Engineer: One glutamate stands out at this site, on a target helix with several binder side chains gathered around it. The target is oligoribonuclease from unclassified Candidatus Dependentiae, and the design is a 67-residue minibinder.

Target sequence: MMEKKIFTEAPLVWIDLEMTGLDIARDVILEIAVVLTDSQLSEIARGPNLVISHPQHVLDDMDETCTAMHTKSGLTTDVINSTVSLKSAQEQVIKFLKEHCRSGQSPLCGNSVWQDKIFLTRYMPNIINFLHYRIIDVSTIKQLVQCWYPASEYKKFQKKEGHRALDDIYESIDELRWYRQHFFVSK

Starting design: MTDERLEFLRAYLESRAKRSRRSVPSASELGDPAFVASMPAPVRRRIARKLSERFGDDPEVRALYER

Modelled complex:
């Protein structure tokens, strides 16, 4: 009973993070964006898009590639200028989720979102505890399409290069819509 | 800085991109003093050392990345 309502009636919660790197033992969250869609991938609401404040030494310790990419996107500057704490960012996201979602019902969605889930579990656990335990990871669909279809088919999707968390969410939603249209059986 | 050094730097940074959804700066951006100045100084010095390892000590690299 409860399980059949989780993915057809509950909003899908799309989250993307920007981080100082991918090592959960040393790296931290720099930006979070949240968007809600229905199960058909139509936008319900645009949630918080927050840059989290960190001292300069956190940015000084990023690797060269990460620094170059975040500097190009303007994120490095925005982190230094931000007044939003990690705690405040989590509280704002939770407030938004409670306005639109029932506790425990909405899956976490994104691209390689298993990585975002690791960081959220460490740094913003109240968000993870609010969501359903299952995820929708667009990279899983991408991997299967690449396994089962020739490159001439799956390379037809023109992925825009995102530079910030919110842009990356919309690109991930578009990517999943494209896979549904081209590789899933129509009903 | 010469195109060869900037292309090497761009390629080096691209090779280390773990989640390739984000673009690494172009060679032109990596040679732009305004862009370089917006990076943290310790990171600029690490880039200069990487270039030095590949091409040897270079006054243009020092002027741009170690100022």
């Amino acid at each position: 009973m409860m399980e059949k309502k989780i993915f057809t009636e509950a909003p899908l919660v799309w989250i993307d993070l920007e981080m100082t790197g991918l090592d959960i033992a040393r790296d931290v969250i720099l930006e979070i964006a949240v968007v809600l869609t229905d199960s058909q991938l139509s936008e319900i609401a645009r949630g918080p898009n927050l840059v989290i404040s960190h001292p300069q030494h956190v940015l000084d310790d990023m690797d060269e590639t990460c620094t170059a990419m975040h500097t190009k996107s303007g994120l490095t500057t925005d982190v230094i200028n931000s007044t939003v704490s990690l705690k405040s960012a989590q509280e704002q996201v939770i407030k938004f989720l409670k306005e639109h979602c029932r506790s425990g019902q909405s899956p976490l969605c994104g691209n390689s979102v298993w990585q975002d889930k690791i960081f959220l579990t460490r740094y913003m656990p109240n968000i993870i505890n609010f969501l359903h335990y299952r995820i929708i990871d667009v990279s899983t669909i991408k991997q299967l399409v690449q396994c089962w279809y020739p490159a001439s088919e799956y390379k037809k999707f023109q992925k825009k290069e995102g530079h910030r968390a919110l842009d990356d969410i919309y690109e991930s939603i578009d990517e999943l819509r494209w896979y549904r249209q081209h590789f899933f059986v129509s009903k | 800085m010469t195109d060869e050094r900037l292309e090497f730097l761009r390629a080096y940074l691209e090779s280390r991109a773990k989640r390739s959804r984000r673009s690494v700066p172009s060679a032109s951006e990596l040679g732009d003093p305004a862009f370089v100045a917006s990076m943290p100084a310790p990171v600029r010095r690490r880039i200069a050392r990487k270039l030095s390892e590949r091409f040897g000590d270079d006054p243009e690299v020092r002027a741009l990345y170690e100022r």

Analyst: That glutamate is the target's E64, contacted by binder residues L13, V43, R46 and I47. All structures and binding changes here are computed predictions rather than measurements.

Engineer: Does R46A give this binder better affinity for the target than the starting design has?

Analyst: No, poorer predicted affinity. R46, in binder helix 4, lies against the target's E64, forms a salt bridge with it and hydrogen-bonds to the backbone of D60 and M62. Alanine keeps none of this, and the binder's nearby P40 and P42 lose contacts too. New contacts from binder Y12 to E64 and binder M39 to the target's A68 apparently cannot compensate. The starting sequence remains the working design.

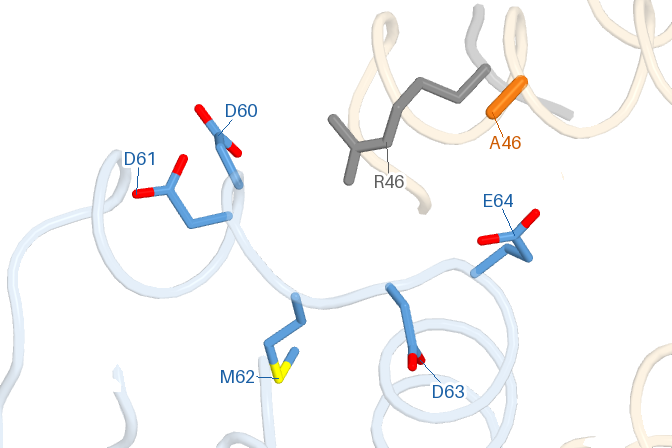
R46A is shown with the old side chain in gray, the new one in orange and target residues D60 through E64 in blue. Only one of the repeated predictions is pictured each time, with dashes for its possible hydrogen bonds; some don't hold up in repeat predictions, and the text doesn't count them.

Engineer: Summarise the binding consequence of K18V.

Analyst: Essentially unaltered binding is predicted. The binder's loop residue K18 rests on the target's L22, which the shorter valine only grazes. Meanwhile binder R21 gains a salt bridge to the target's D16 and a contact with D168, possibly offsetting the loss. The change is not kept.

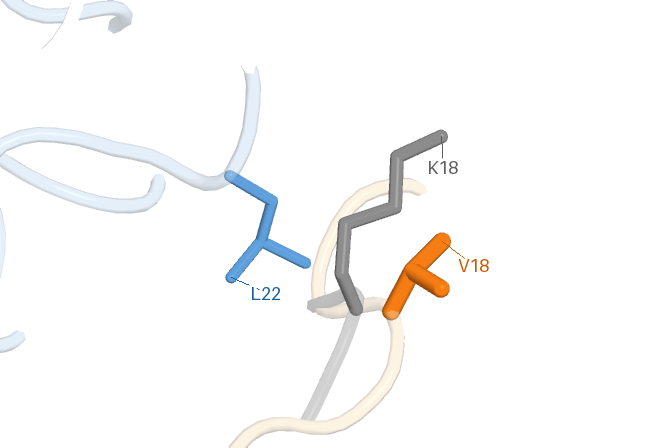
K18V is shown beside target residue L22.

Engineer: How does I47P change affinity?

Analyst: It is predicted to lower it sharply. I47, in binder helix 4, sits against the target's E64, and the variant has no reliable placement on the target. Proline lacks the backbone hydrogen that helical bonding uses, so it may distort this helix, though losing the isoleucine's shape could be enough.

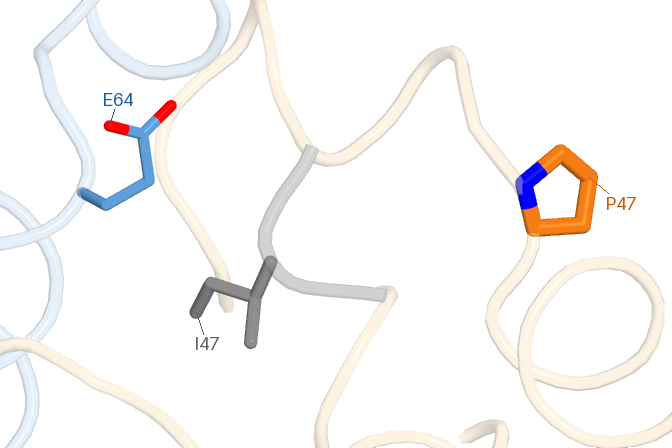
I47P is overlaid on the working design's pose, beside target residue E64.

Engineer: What's the binding outcome of I47L?

Analyst: A large predicted reduction. Isoleucine's contact with the target's E64 gives way to an uncertain binding arrangement. Leucine is just as hydrophobic and suits helices, so helix breaking cannot explain both changes here. The likelier common requirement is isoleucine's particular shape, branched close to the backbone. I47 stays.

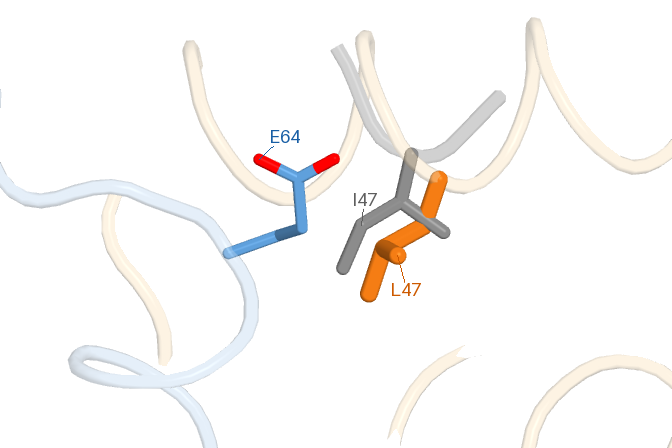
I47L is shown with target residue E64.

Engineer: Does R46D give better affinity than the working design has?

Analyst: No, far poorer predicted affinity. Arginine's bonds to the target's D60, M62 and E64 are replaced by no dependable binding mode. Alanine only removes the positive charge, whereas aspartate brings a negative one to an acidic stretch, so repulsion plausibly explains the larger loss.

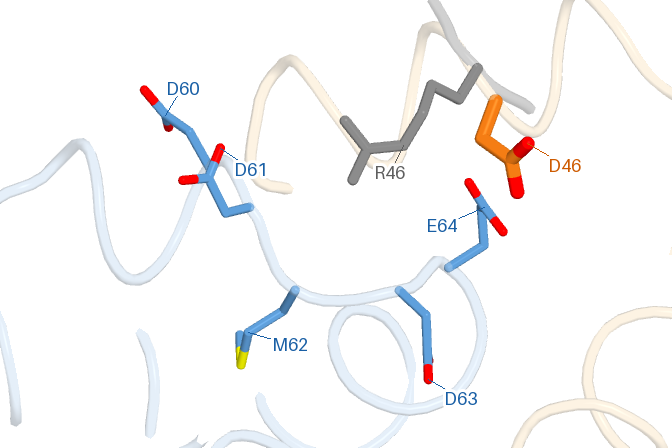
R46D is overlaid on the working design's pose, with target residues D60 through E64.

Engineer: Sum up what S23T does to binding.

Analyst: Greatly reduced binding is expected. S23, in a binder loop, hydrogen-bonds to the target's H163, and with threonine the binder cannot be positioned with confidence. Threonine retains the hydroxyl, so that contact alone doesn't explain the result. Its extra methyl might crowd the site or alter the loop's shape. Serine stays.

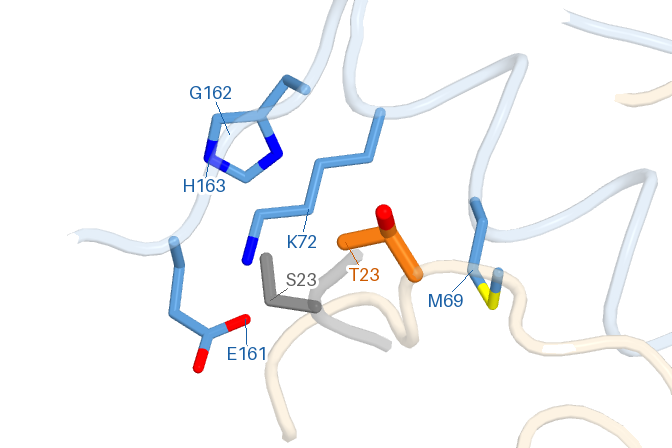
S23T is overlaid on the working design's pose, among target residues M69, K72, E161, G162 and H163.

Engineer: How does E29N affect affinity?

Analyst: It probably lowers it greatly, going by the prediction. E29, in binder helix 2, lies along the target's K72 and pairs with its charge. The variant finds no convincing fit. Asparagine is shorter and neutral, which suggests that the glutamate's reach, its charge or both matter here.

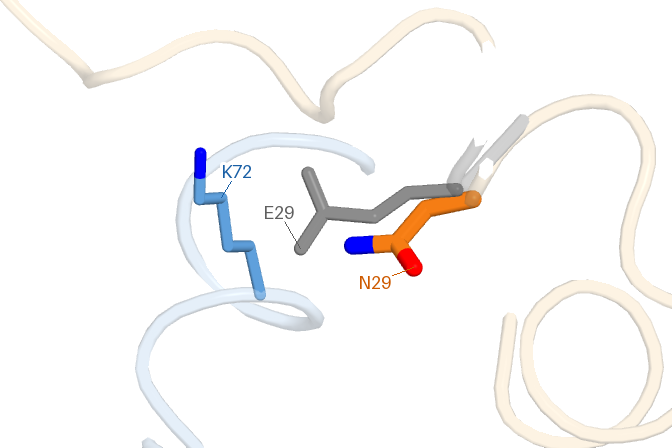
E29N is overlaid on the working design's pose, next to target residue K72.

Engineer: What's the outcome for binding with P40W?

Analyst: A large reduction in modelled binding. P40, in the binder loop before helix 4, nestles against the target's L59, D60 and T67. With tryptophan, the bound arrangement is unresolved. The bulky ring may not fit, and the loop may also miss proline's rigidity. The working design is still the starting one.

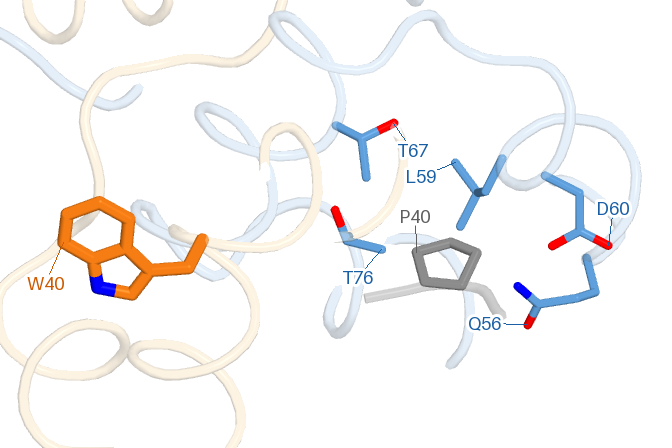
P40W is overlaid on the working design's pose, with target residues Q56, L59, D60, T67 and T76.

Engineer: Does V24L give better affinity than the working design has?

Analyst: Yes, better predicted affinity. Valine in this binder loop contacts the target's M69. Leucine keeps that hydrophobic contact and adds a backbone hydrogen bond to K72, while binder R22 gains a hydrogen bond to the backbone of the target's K159. The longer side chain may seat the loop more favorably. V24L enters the working design.

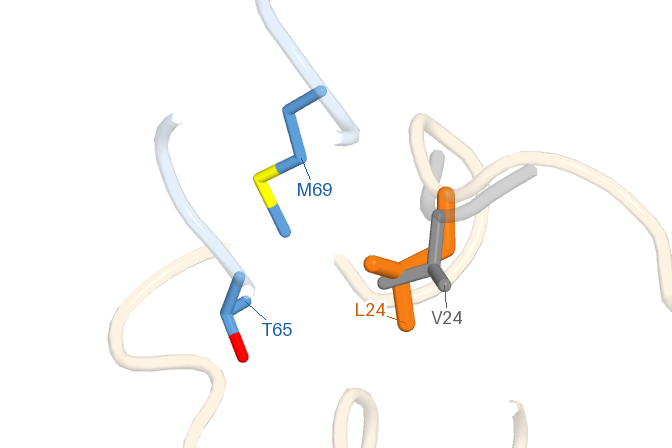
V24L is shown with target residues T65 and M69.

Engineer: Summarise the consequence of R5Q for binding.

Analyst: Computed binding is about the same. Neither arginine nor glutamine at this position in binder helix 1 makes lasting contact with the target. A hydrogen bond appears between binder Y12 and the target's E64, without a clear benefit. R5 is retained.

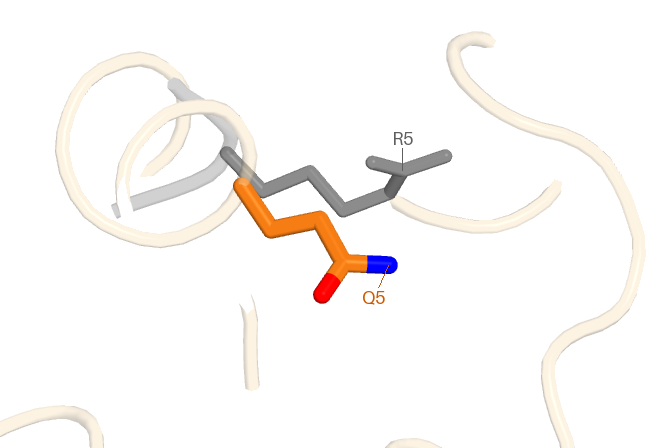
R5Q is shown with no target residue near enough to draw.

Engineer: How does V43L change affinity?

Analyst: A steep drop is predicted. V43, in binder helix 4, fits among the target's D60, E64 and T67, and the leucine variant has no trustworthy placement. The space probably suits a compact side chain, with little room for even one more carbon. Valine stays.

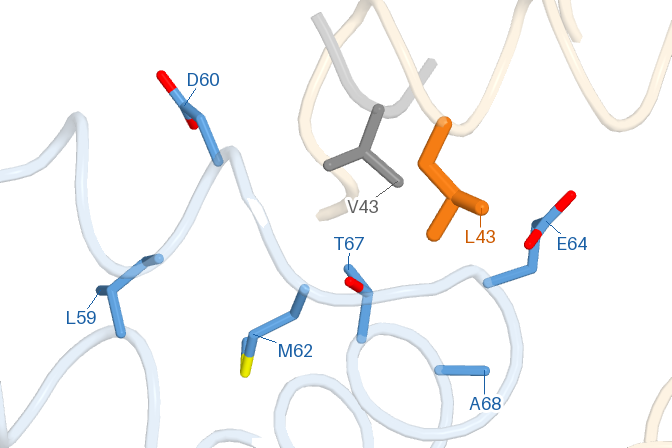
V43L is shown among target residues L59, D60, M62, E64, T67 and A68.

Engineer: What's the binding outcome of Y12W?

Analyst: A predicted improvement. Tyrosine in binder helix 1 only brushes the target's E64, whereas tryptophan lies against it, and binder R16 gains a salt bridge to the same glutamate. The broader ring may cover the glutamate's carbon chain while leaving its charged tip free to pair. Y12W joins V24L in the working design.

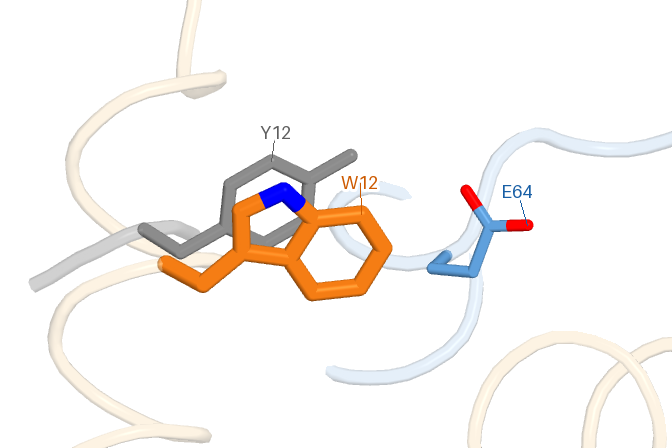
Y12W is shown beside target residue E64.

Engineer: Does R22G improve on the working design's affinity?

Analyst: No, about equal predicted affinity. In the current binder loop, R22 makes only glancing contact with the target's H163, and glycine makes similarly faint contact with E161. The side chain seems to contribute little at this stage. The change is not carried forward.

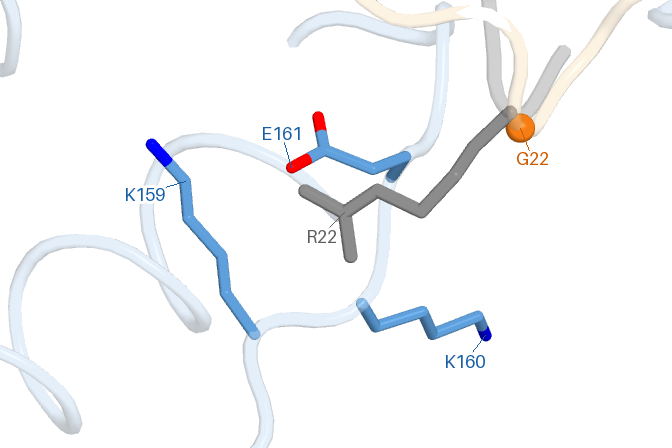
R22G is shown with target residues K159, K160 and E161.

Engineer: Sum up the effect of R16E on binding.

Analyst: Strongly reduced binding is predicted. R16, in binder helix 1, forms a salt bridge with the target's E64, and reversing its charge leaves no well-defined complex. A glutamate would face E64 with the target's D63 nearby, so repulsion is a likely cause. R16 stays.

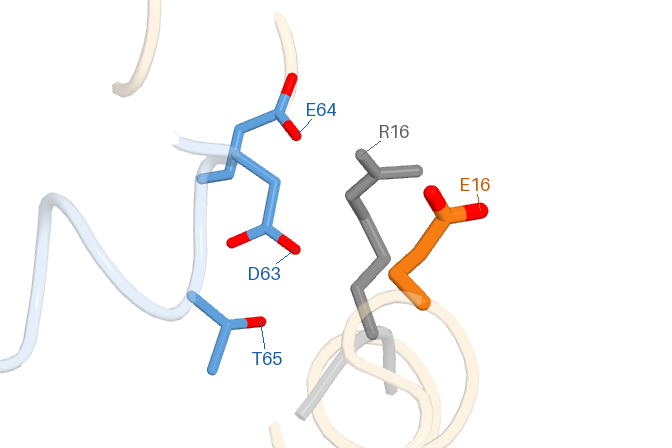
R16E is shown with target residues D63, E64 and T65.

Engineer: What does S38L do to affinity?

Analyst: It probably raises it, according to the prediction. Serine in binder helix 3 scarcely reaches the target's T71 and T76. Leucine settles against T71, perhaps making use of the threonine's methyl group. That seems to outweigh binder P40 losing contact with the target's T67. The working design now carries Y12W/V24L/S38L.

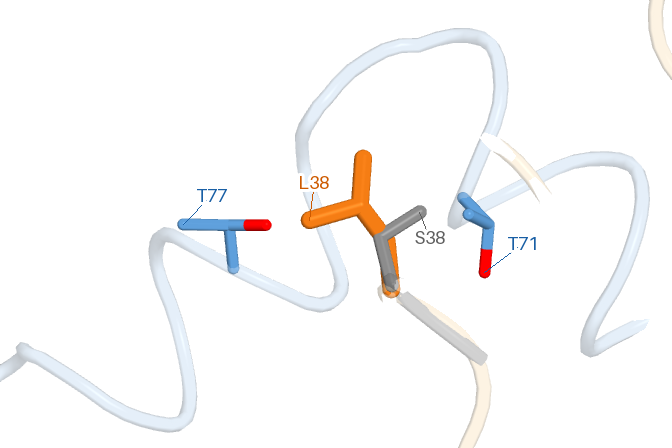
S38L is shown with target residues T71 and T77.

Engineer: What's the outcome for binding with P42A?

Analyst: A predicted reduction. Proline and alanine at this position in binder helix 4 both contact the target's D60, but binder P40 loses D60 and meets the target's T76 instead. Proline's constrained backbone may help hold the preceding loop in place, so that its value extends beyond its own contact. P42 is retained.

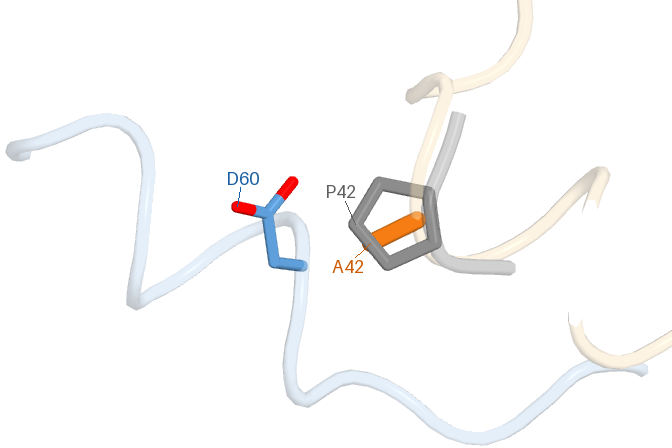
P42A is shown beside target residue D60.

Engineer: Does A17V give better affinity than the working design has?

Analyst: No, modelled affinity is about equal. Alanine and valine in this binder loop both just skim the target's T65 and M69. The added hydrophobic bulk makes no firmer contact, and A17 stays.

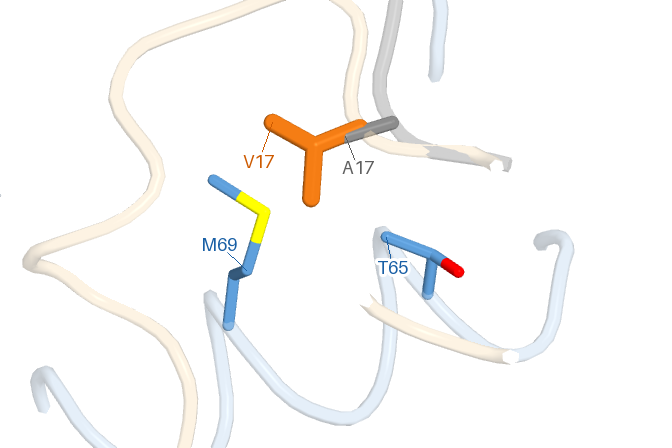
A17V is shown with target residues T65 and M69.

Engineer: Summarise the binding consequence of R16K.

Analyst: Binding is expected to be essentially unaltered. Lysine keeps the salt bridge from binder helix 1 to the target's E64. Taken with R16E, this suggests that positive charge matters more than which side chain supplies it. The working design keeps arginine.

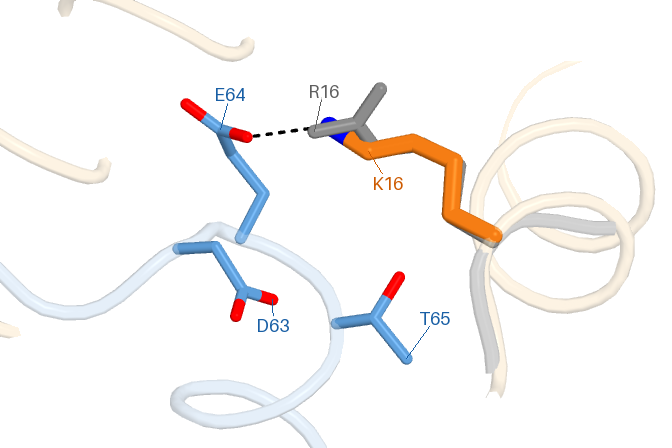
R16K is shown with target residues D63, E64 and T65.

Engineer: Which design comes out best overall?

Analyst: The one carrying Y12W/V24L/S38L. Its predicted binding is far better than the starting design's, and its interface is modelled with confidence.

Final design: MTDERLEFLRAWLESRAKRSRRSLPSASELGDPAFVALMPAPVRRRIARKLSERFGDDPEVRALYER

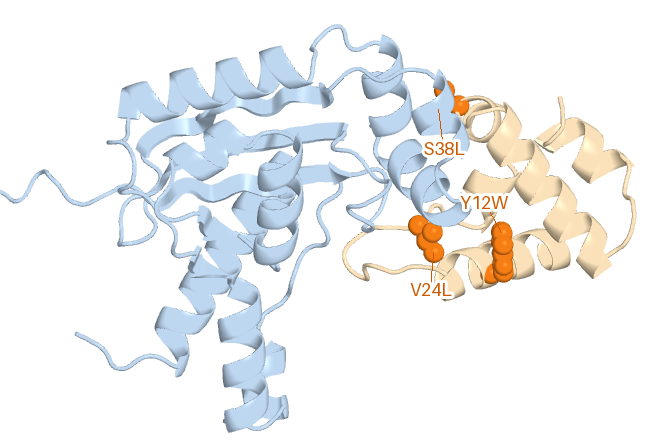
The whole final complex is shown with the target in pale blue, the binder in pale orange and the side chains changed by Y12W/V24L/S38L as orange spheres.

Engineer: What does this target want from a binder?

Analyst: The predictions favor positive charge and close packing around the target's E64. On the binder, that means arginine at 46, which also reaches the target's backbone at D60 and M62, arginine or lysine at 16, and tryptophan at 12. They also favor a binder glutamate at 29 opposite the target's K72, and leucines at 24 and 38 against the target's M69 and T71.

Elsewhere on the binder they favor particular shapes: valine at 43, isoleucine at 47, prolines at 40 and 42, and serine at 23 facing the target's H163. The changes tried at binder positions 5, 17, 18 and 22 make little predicted difference.

For predicted affinity, avoid acidic side chains at binder positions 16 and 46, losing the long charged side chain at 29 or 46, a bulky ring at 40, alanine at 42 and proline at 47. Chemical similarity is no guarantee either, since S23T, V43L and I47L are all predicted to weaken binding greatly.